Scientist: The target is the chemotaxis protein CheW from Haloarculaceae: MTAAVAGDALPEQVLEFTLGAERYCVGLDDVEEIVTADSVTPLPNTAPAVAGVMDLRGSTTTIIDPSVVLEVPDTHQYQQVVVFDGEDRLGWLVDSVERVSGFRDAAVDTVPDSPYLNGVISDDGQFTIWLDPAAVTSAVDAA

The starting nanobody, numbered sequentially along its chain, is: QVQLQESGGGLVQPGGSLRLSCAASGTIDINSVMGWYRQAPGKERELVASIIVDGLTYYAESVEGRFTISRDNVKNTLYLQMNSLKPEDTAMYYCRDNGTKSWGQGTQVTVSS

This is the structural model for those sequences.
Amino acid sequence: MTAAVAGDALPEQVLEFTLGAERYCVGLDDVEEIVTADSVTPLPNTAPAVAGVMDLRGSTTTIIDPSVVLEVPDTHQYQQVVVFDGEDRLGWLVDSVERVSGFRDAAVDTVPDSPYLNGVISDDGQFTIWLDPAAVTSAVDAA
Amino acid sequence: QVQLQESGGGLVQPGGSLRLSCAASGTIDINSVMGWYRQAPGKERELVASIIVDGLTYYAESVEGRFTISRDNVKNTLYLQMNSLKPEDTAMYYCRDNGTKSWGQGTQVTVSS
């Protein structure tokens, strides 16, 4: 339940990407870089959502598979890693980065009791699931 | 950290052109999301154009078709070619590198008769 309606403004721009058949987005301001998903080194004995590591900018970046956290059932062909801003810099495997969008006139429906979603954006007959990157990242440790 | 320095602003007549440059002192990752923002007096800073990933750019609706963002990775320089300038484009223009969270100090663009 979203009790703090005034404090959760939709970002002016979002980065849209796919996982399986579904379209997702995150705020563009949270994204540091986007790289090809061809250098992820798997790690044994880690949480199921941890896909491995990459060496980015001379440091090791942990790469997670958000489809595990979000329980996306479809087959995935990961093309990019989206690297997020933060103290514990993380990258997400995504199937495809699609576009950047502004949602000035889009309807946003809140989703009660969803720990990972800020909402669902409806625009031009299309639905995009707006994720909370911090919430998804926190669930990796629980999983 | 990376220091960003914008240049190329100035006073121009409506319909004119300017090319903004953003030079970086230091290494910028070629995969970094970078962009140009602007802020007019009394308004919030807004994203004008961004390079997201190889071959994927974003333009605000107000500038699409008139502005072109590009990056020269050899020179560590981000560009904004601004054509068909309008008085509404008058603003301080800022360069942003998301990868290092760096901002430039800005360059003024004034479009006036």

Colleague: All structures and binding outcomes here are predictions, with no measurements behind them.

Scientist: The first trial is L56W, in the binder's CDR2, where leucine rests against target Arg99. What happens?

Colleague: Predicted affinity falls sharply, and no reliable pose emerges. Tryptophan may be too bulky here. The starting design remains the incumbent.

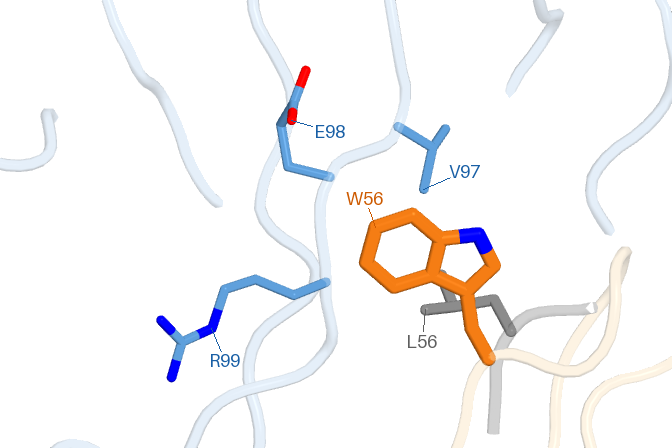
L56W near target Val97, Glu98 and Arg99, with the old side chain gray, the new one orange and target residues blue. In every panel, a dashed line is a polar contact in that particular model; a bond that most other predictions lack is treated as absent in the text.

Scientist: What about N31G+Y58T+G99P? In CDR1, Asn31 pairs its backbone with target Ile34 and touches Val35. CDR2's Tyr58 lies against target Gln13 and Val100, and the backbone of CDR3's Gly99 hydrogen-bonds to target Arg57.

Colleague: Predicted affinity is far lower, with no dependable pose. Glycine could loosen the backbone pairing, threonine removes a ring and proline constrains CDR3, but their effects can't be separated.

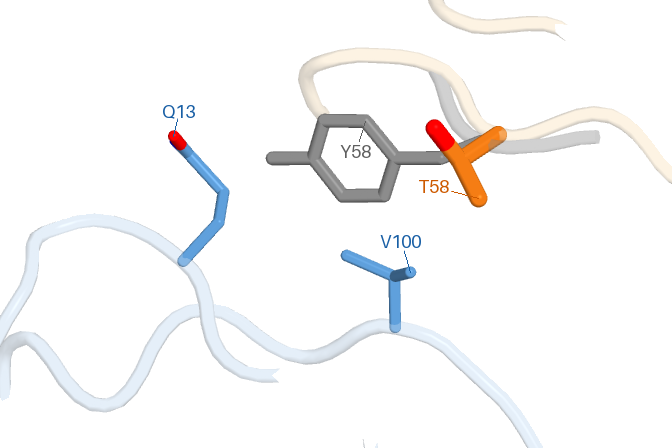
Y58T overlaid on the earlier pose, beside target Gln13 and Val100.

Scientist: And N98R+T100S, both in CDR3? Asn98 hydrogen-bonds to target Val31's backbone and touches Glu32, while Thr100 only grazes target Arg57.

Colleague: That brings a large fall in predicted affinity and an uncertain placement. Arginine might seem suited to these acidic surroundings, but it may be too long to keep asparagine's hydrogen bond. Serine could also contribute.

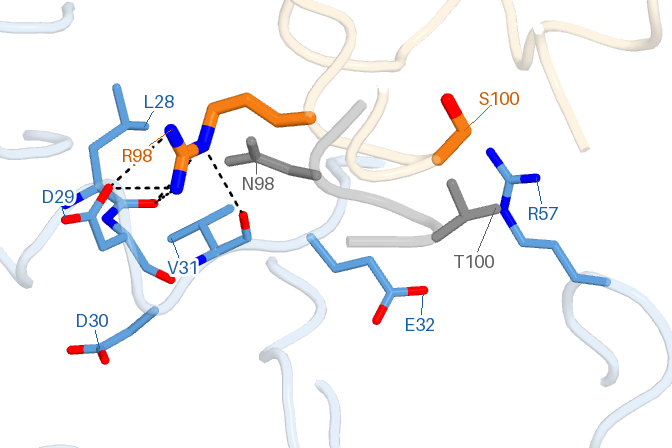
N98R+T100S beside target Leu28 through Glu32 and Arg57.

Scientist: Next is D29S+V33I+V53Y. CDR1's Asp29 forms a salt bridge with target Arg57 but sits near the like-charged Glu33. Val33 touches target Glu32 and pairs backbones with it, and CDR2's Val53 contacts target Ile34.

Colleague: Predicted affinity rises, making this the incumbent. Ser29 hydrogen-bonds to target Glu33 and still touches Arg57. Ile33 keeps the pairing and adds target Val31 and Ile34, while Tyr53 contacts target Ile34, Val35 and Gln80 and hydrogen-bonds to Thr36. Elsewhere, binder Gly99 loses its hydrogen bond and Lys101 its salt bridge to target Glu32. Charge relief and broader packing may outweigh the losses, though no single replacement can be credited.

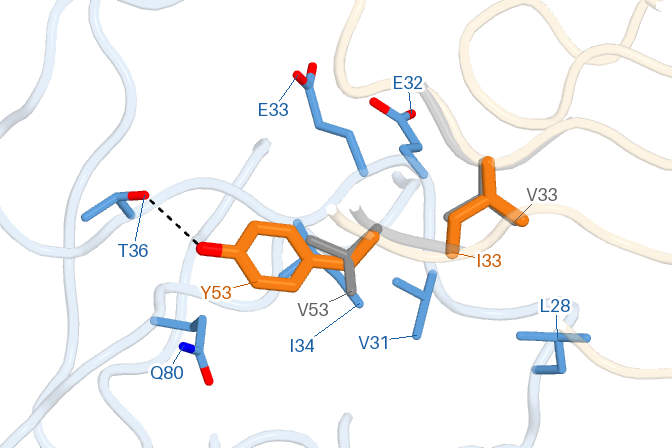
V33I+V53Y with target Val31, Glu32, Ile34, Thr36 and Gln80.

Scientist: How does Y53M+Y58V fare? Tyr53 has those new contacts, and Tyr58 covers target Gln13 and Val100.

Colleague: Much lower predicted affinity, and no trustworthy pose. Both rings go at once, so either lost surface could matter.

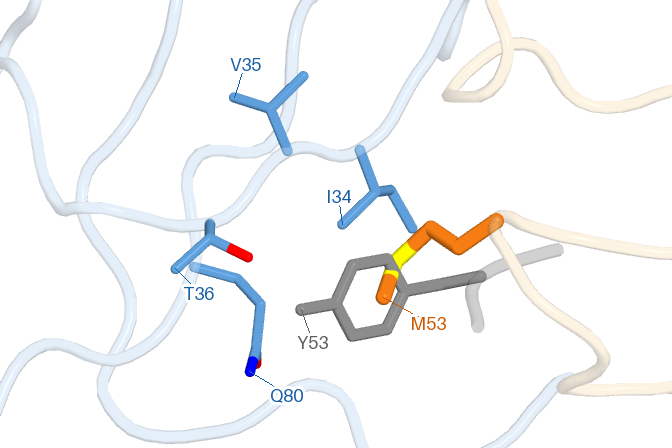
Y53M overlaid on the earlier pose, near target Ile34, Val35, Thr36 and Gln80.

Scientist: Then S32L+K101F? CDR1's Ser32 brushes target Glu32 and Glu33, and CDR3's Lys101 forms a salt bridge with target Asp85.

Colleague: Predicted affinity drops steeply, and the binder can't be placed reliably. Both replacements put hydrophobic groups beside acids, and phenylalanine can't form the salt bridge, which plausibly costs binding.

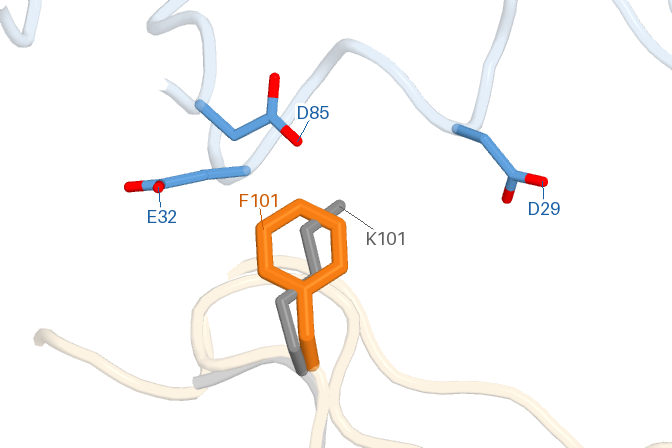
K101F overlaid on the earlier pose, near target Asp29, Glu32 and Asp85.

Scientist: What does G99L do alone? The glycine now has only glancing contact with target Glu32 and Arg57.

Colleague: Predicted affinity is much lower. Leucine does pack against both residues, so the contacts don't explain the loss. The incumbent keeps glycine.

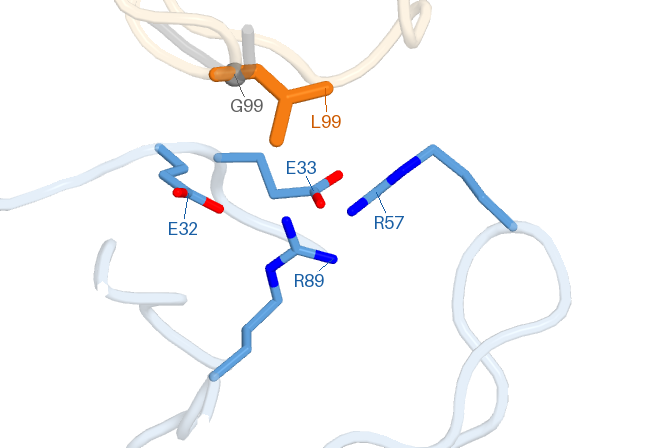
G99L among target Glu32, Glu33, Arg57 and Arg89.

Scientist: Consider Y53H+Y58H+G99R. Tyr53 lies by target Ile34 through Thr36 and Gln80, Tyr58 by Gln13 and Val100, and Gly99 just reaches Glu32 and Arg57.

Colleague: A large fall in predicted affinity follows, without a credible pose. Histidines offer smaller, more polar rings, and the new arginine might repel target Arg57. Any of the three could be responsible.

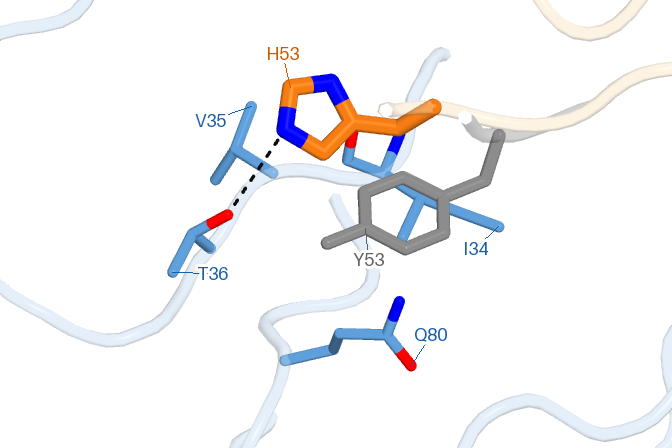
Y53H near target Ile34, Val35, Thr36 and Gln80.

Scientist: I52V trims one carbon from a CDR2 residue touching target Val100. Does that register?

Colleague: Predicted affinity falls heavily, and the pose becomes uncertain. That carbon may support hydrophobic packing in this particular design, although the contacts hardly explain so large an effect.

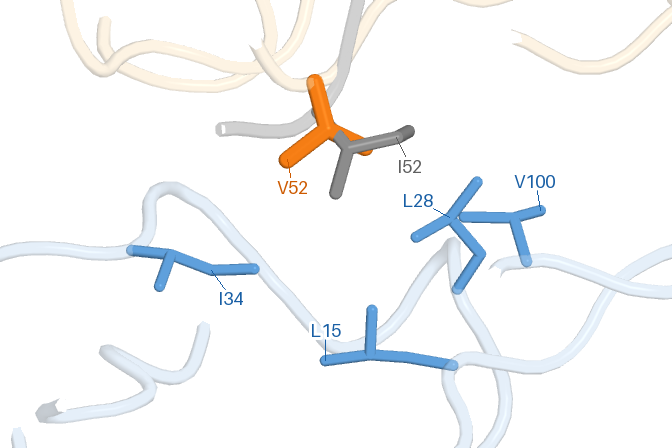
I52V among target Leu15, Leu28, Ile34 and Val100.

Scientist: Now I33V+G99L. Ile33 contacts target Val31, Glu32 and Ile34 and pairs with Glu32's backbone, while Gly99 skims target Glu32 and Arg57.

Colleague: Predicted affinity is higher, and both replacements enter the incumbent. Val33 keeps the pairing and touches target Leu28, Val31 and Glu32, while Leu99 lies against target Glu32, Glu33 and Arg57. Binder Ser50 gains a hydrogen bond to target Gln13, though Ser29, Leu56 and Lys101 lose some packing. Only position 33 distinguishes this from the lone G99L trial, so valine may let the binder settle in a way that accommodates leucine.

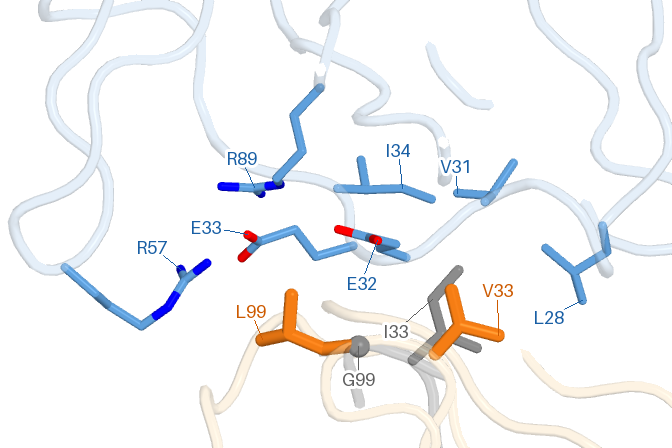
I33V+G99L with target Leu28, Val31 through Ile34, Arg57 and Arg89.

Scientist: What of N31W+S32T+Y58V? Asn31 pairs with target Ile34 and touches it and Val35, and Ser32 grazes target Glu32 and Glu33. Tyr58 now spans target Gln13, Val100, Ser101 and Gly102 and hydrogen-bonds to Arg104.

Colleague: Predicted affinity sinks a long way, and no pose is convincing. Valine can't match tyrosine's reach or hydroxyl, and tryptophan may crowd the paired backbones, but neither is tested alone.

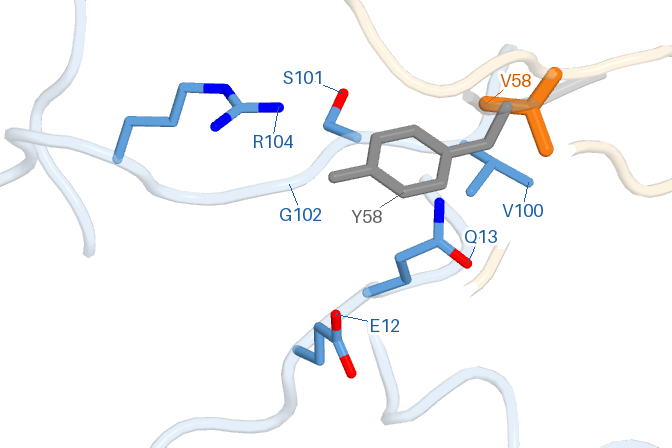
Y58V beside target Glu12, Gln13, Val100 through Gly102 and Arg104.

Scientist: And S29K+V33T+Y53H? Ser29 hydrogen-bonds to target Glu33. Val33 pairs with target Glu32 and nestles against Leu28 and Val31, and Tyr53 touches target Ile34, Gln80 and Val97.

Colleague: The result is far lower predicted affinity, with the pose unresolved. Lysine approaches target Arg57, and threonine brings a hydroxyl to a hydrophobic spot. Either might hurt, as might the histidine.

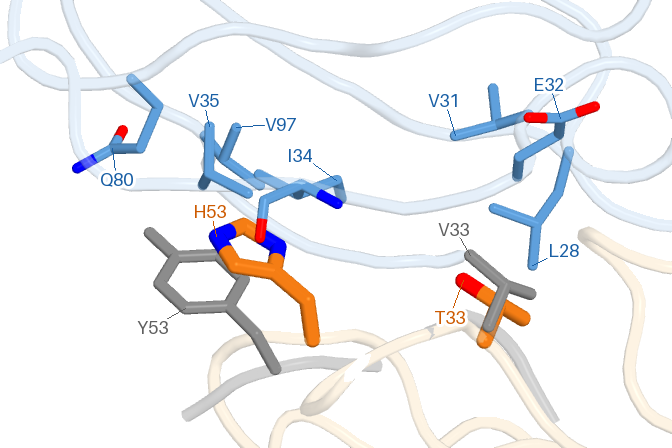
V33T+Y53H overlaid on the earlier pose, with target Leu28, Val31, Glu32, Ile34, Gln80 and Val97.

Scientist: I30P changes a CDR1 residue with no persistent target contact. What follows?

Colleague: Predicted affinity rises, and Pro30 joins the incumbent. It makes no lasting contact either, while binder Ile52 loses touch with target Leu28, and Tyr53 with target Gln80. Contacts don't account for the gain; proline may stiffen CDR1 in a useful shape.

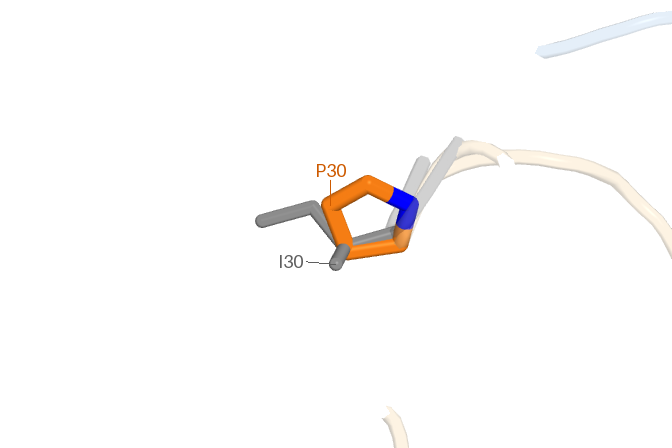
I30P, with no target residue close enough to be drawn.

Scientist: How does I52V fare on this incumbent, where the isoleucine rests on target Ile34?

Colleague: Predicted affinity is essentially unchanged, so Ile52 stays. Valine keeps the contact with target Ile34. Given the earlier trial, the need for that extra carbon seems to depend on the surrounding design.

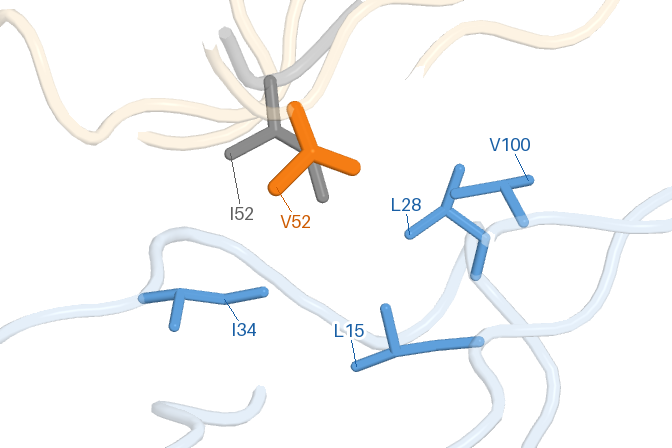
I52V near target Leu15, Leu28, Ile34 and Val100.

Scientist: Take Y53V+L99G. Tyr53 now only brushes target Val97, and Leu99 lies against target Glu32 and Glu33.

Colleague: Predicted affinity falls. Val53 just reaches target Ile34, and Gly99 grazes target Glu32 and Arg57. Binder Asn98 gains packing on target Glu32, while Asn31 loses it on target Ile34. Losing leucine's contact surface is a plausible cause, though the replacements aren't separated.

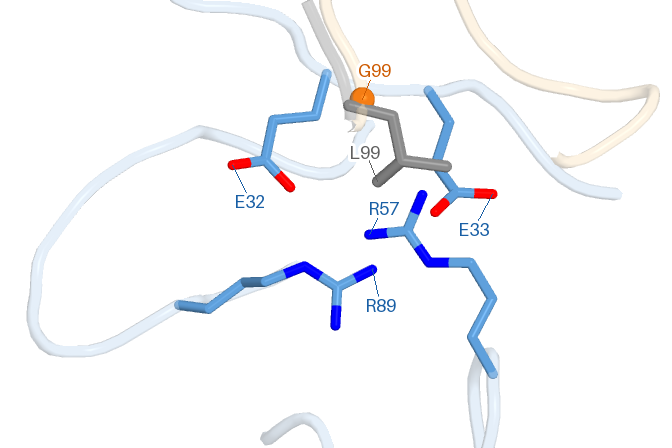
L99G near target Glu32, Glu33, Arg57 and Arg89.

Scientist: What about Y53G, removing the ring that brushes target Val97?

Colleague: Predicted affinity is higher, so this becomes the incumbent. Gly53 has no steady contact, but binder Ile52 regains target Leu28 and Asn98 adds a hydrogen bond to Leu28's backbone, while Asn31 loses packing on target Ile34. The ring apparently contributed little by now, and removing it may let neighboring residues fit better.

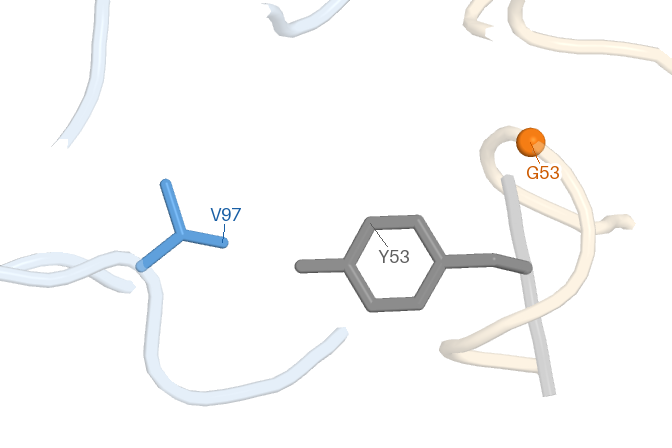
Y53G beside target Val97.

Scientist: Which design is best overall?

Colleague: This incumbent, which carries D29S+I30P+V53G+G99L relative to the start and has much higher predicted affinity, with a confidently modelled interface: QVQLQESGGGLVQPGGSLRLSCAASGTISPNSVMGWYRQAPGKERELVASIIGDGLTYYAESVEGRFTISRDNVKNTLYLQMNSLKPEDTAMYYCRDNLTKSWGQGTQVTVSS

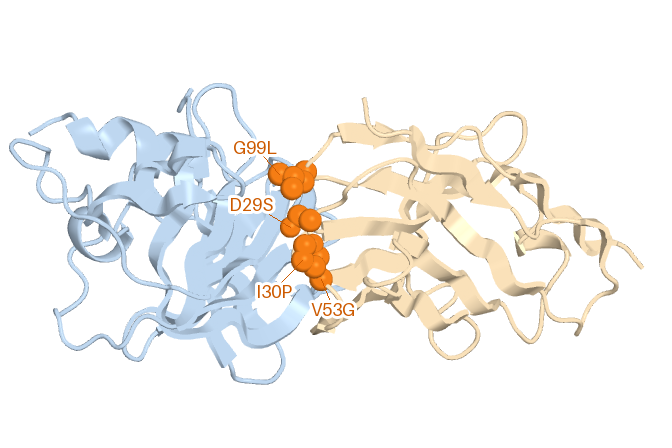
The whole final complex, target pale blue and binder pale orange, with side chains that differ from the start as orange spheres.

Scientist: So what does this target want from a binder?

Colleague: The predictions favor backbone pairing of binder Asn31 and Val33 with target Ile34 and Glu32, plus compact hydrophobic side chains at binder 33 and 52 against target Leu28, Val31, Ile34 and Val100. Binder Tyr58 supplies a broad ring over target Gln13 and Val100 through Gly102, and a hydrogen bond to Arg104. Binder Leu56 rests on target Arg99.

Around the acidic patch, they favor neutral Ser29 bonding to target Glu33, Lys101 bridging to target Glu32 and Asp85, and Asn98 bonding to the backbones of target Leu28 and Val31. Leucine suits binder 99 when valine occupies 33. Proline at 30 and glycine at 53 seem to help indirectly.

Avoid tryptophan at binder 56, and Leu99 combined with Ile33. Be wary of replacing Asn31, Tyr58, Asn98 or Lys101: every such variant has far lower predicted affinity, although each also carries other replacements.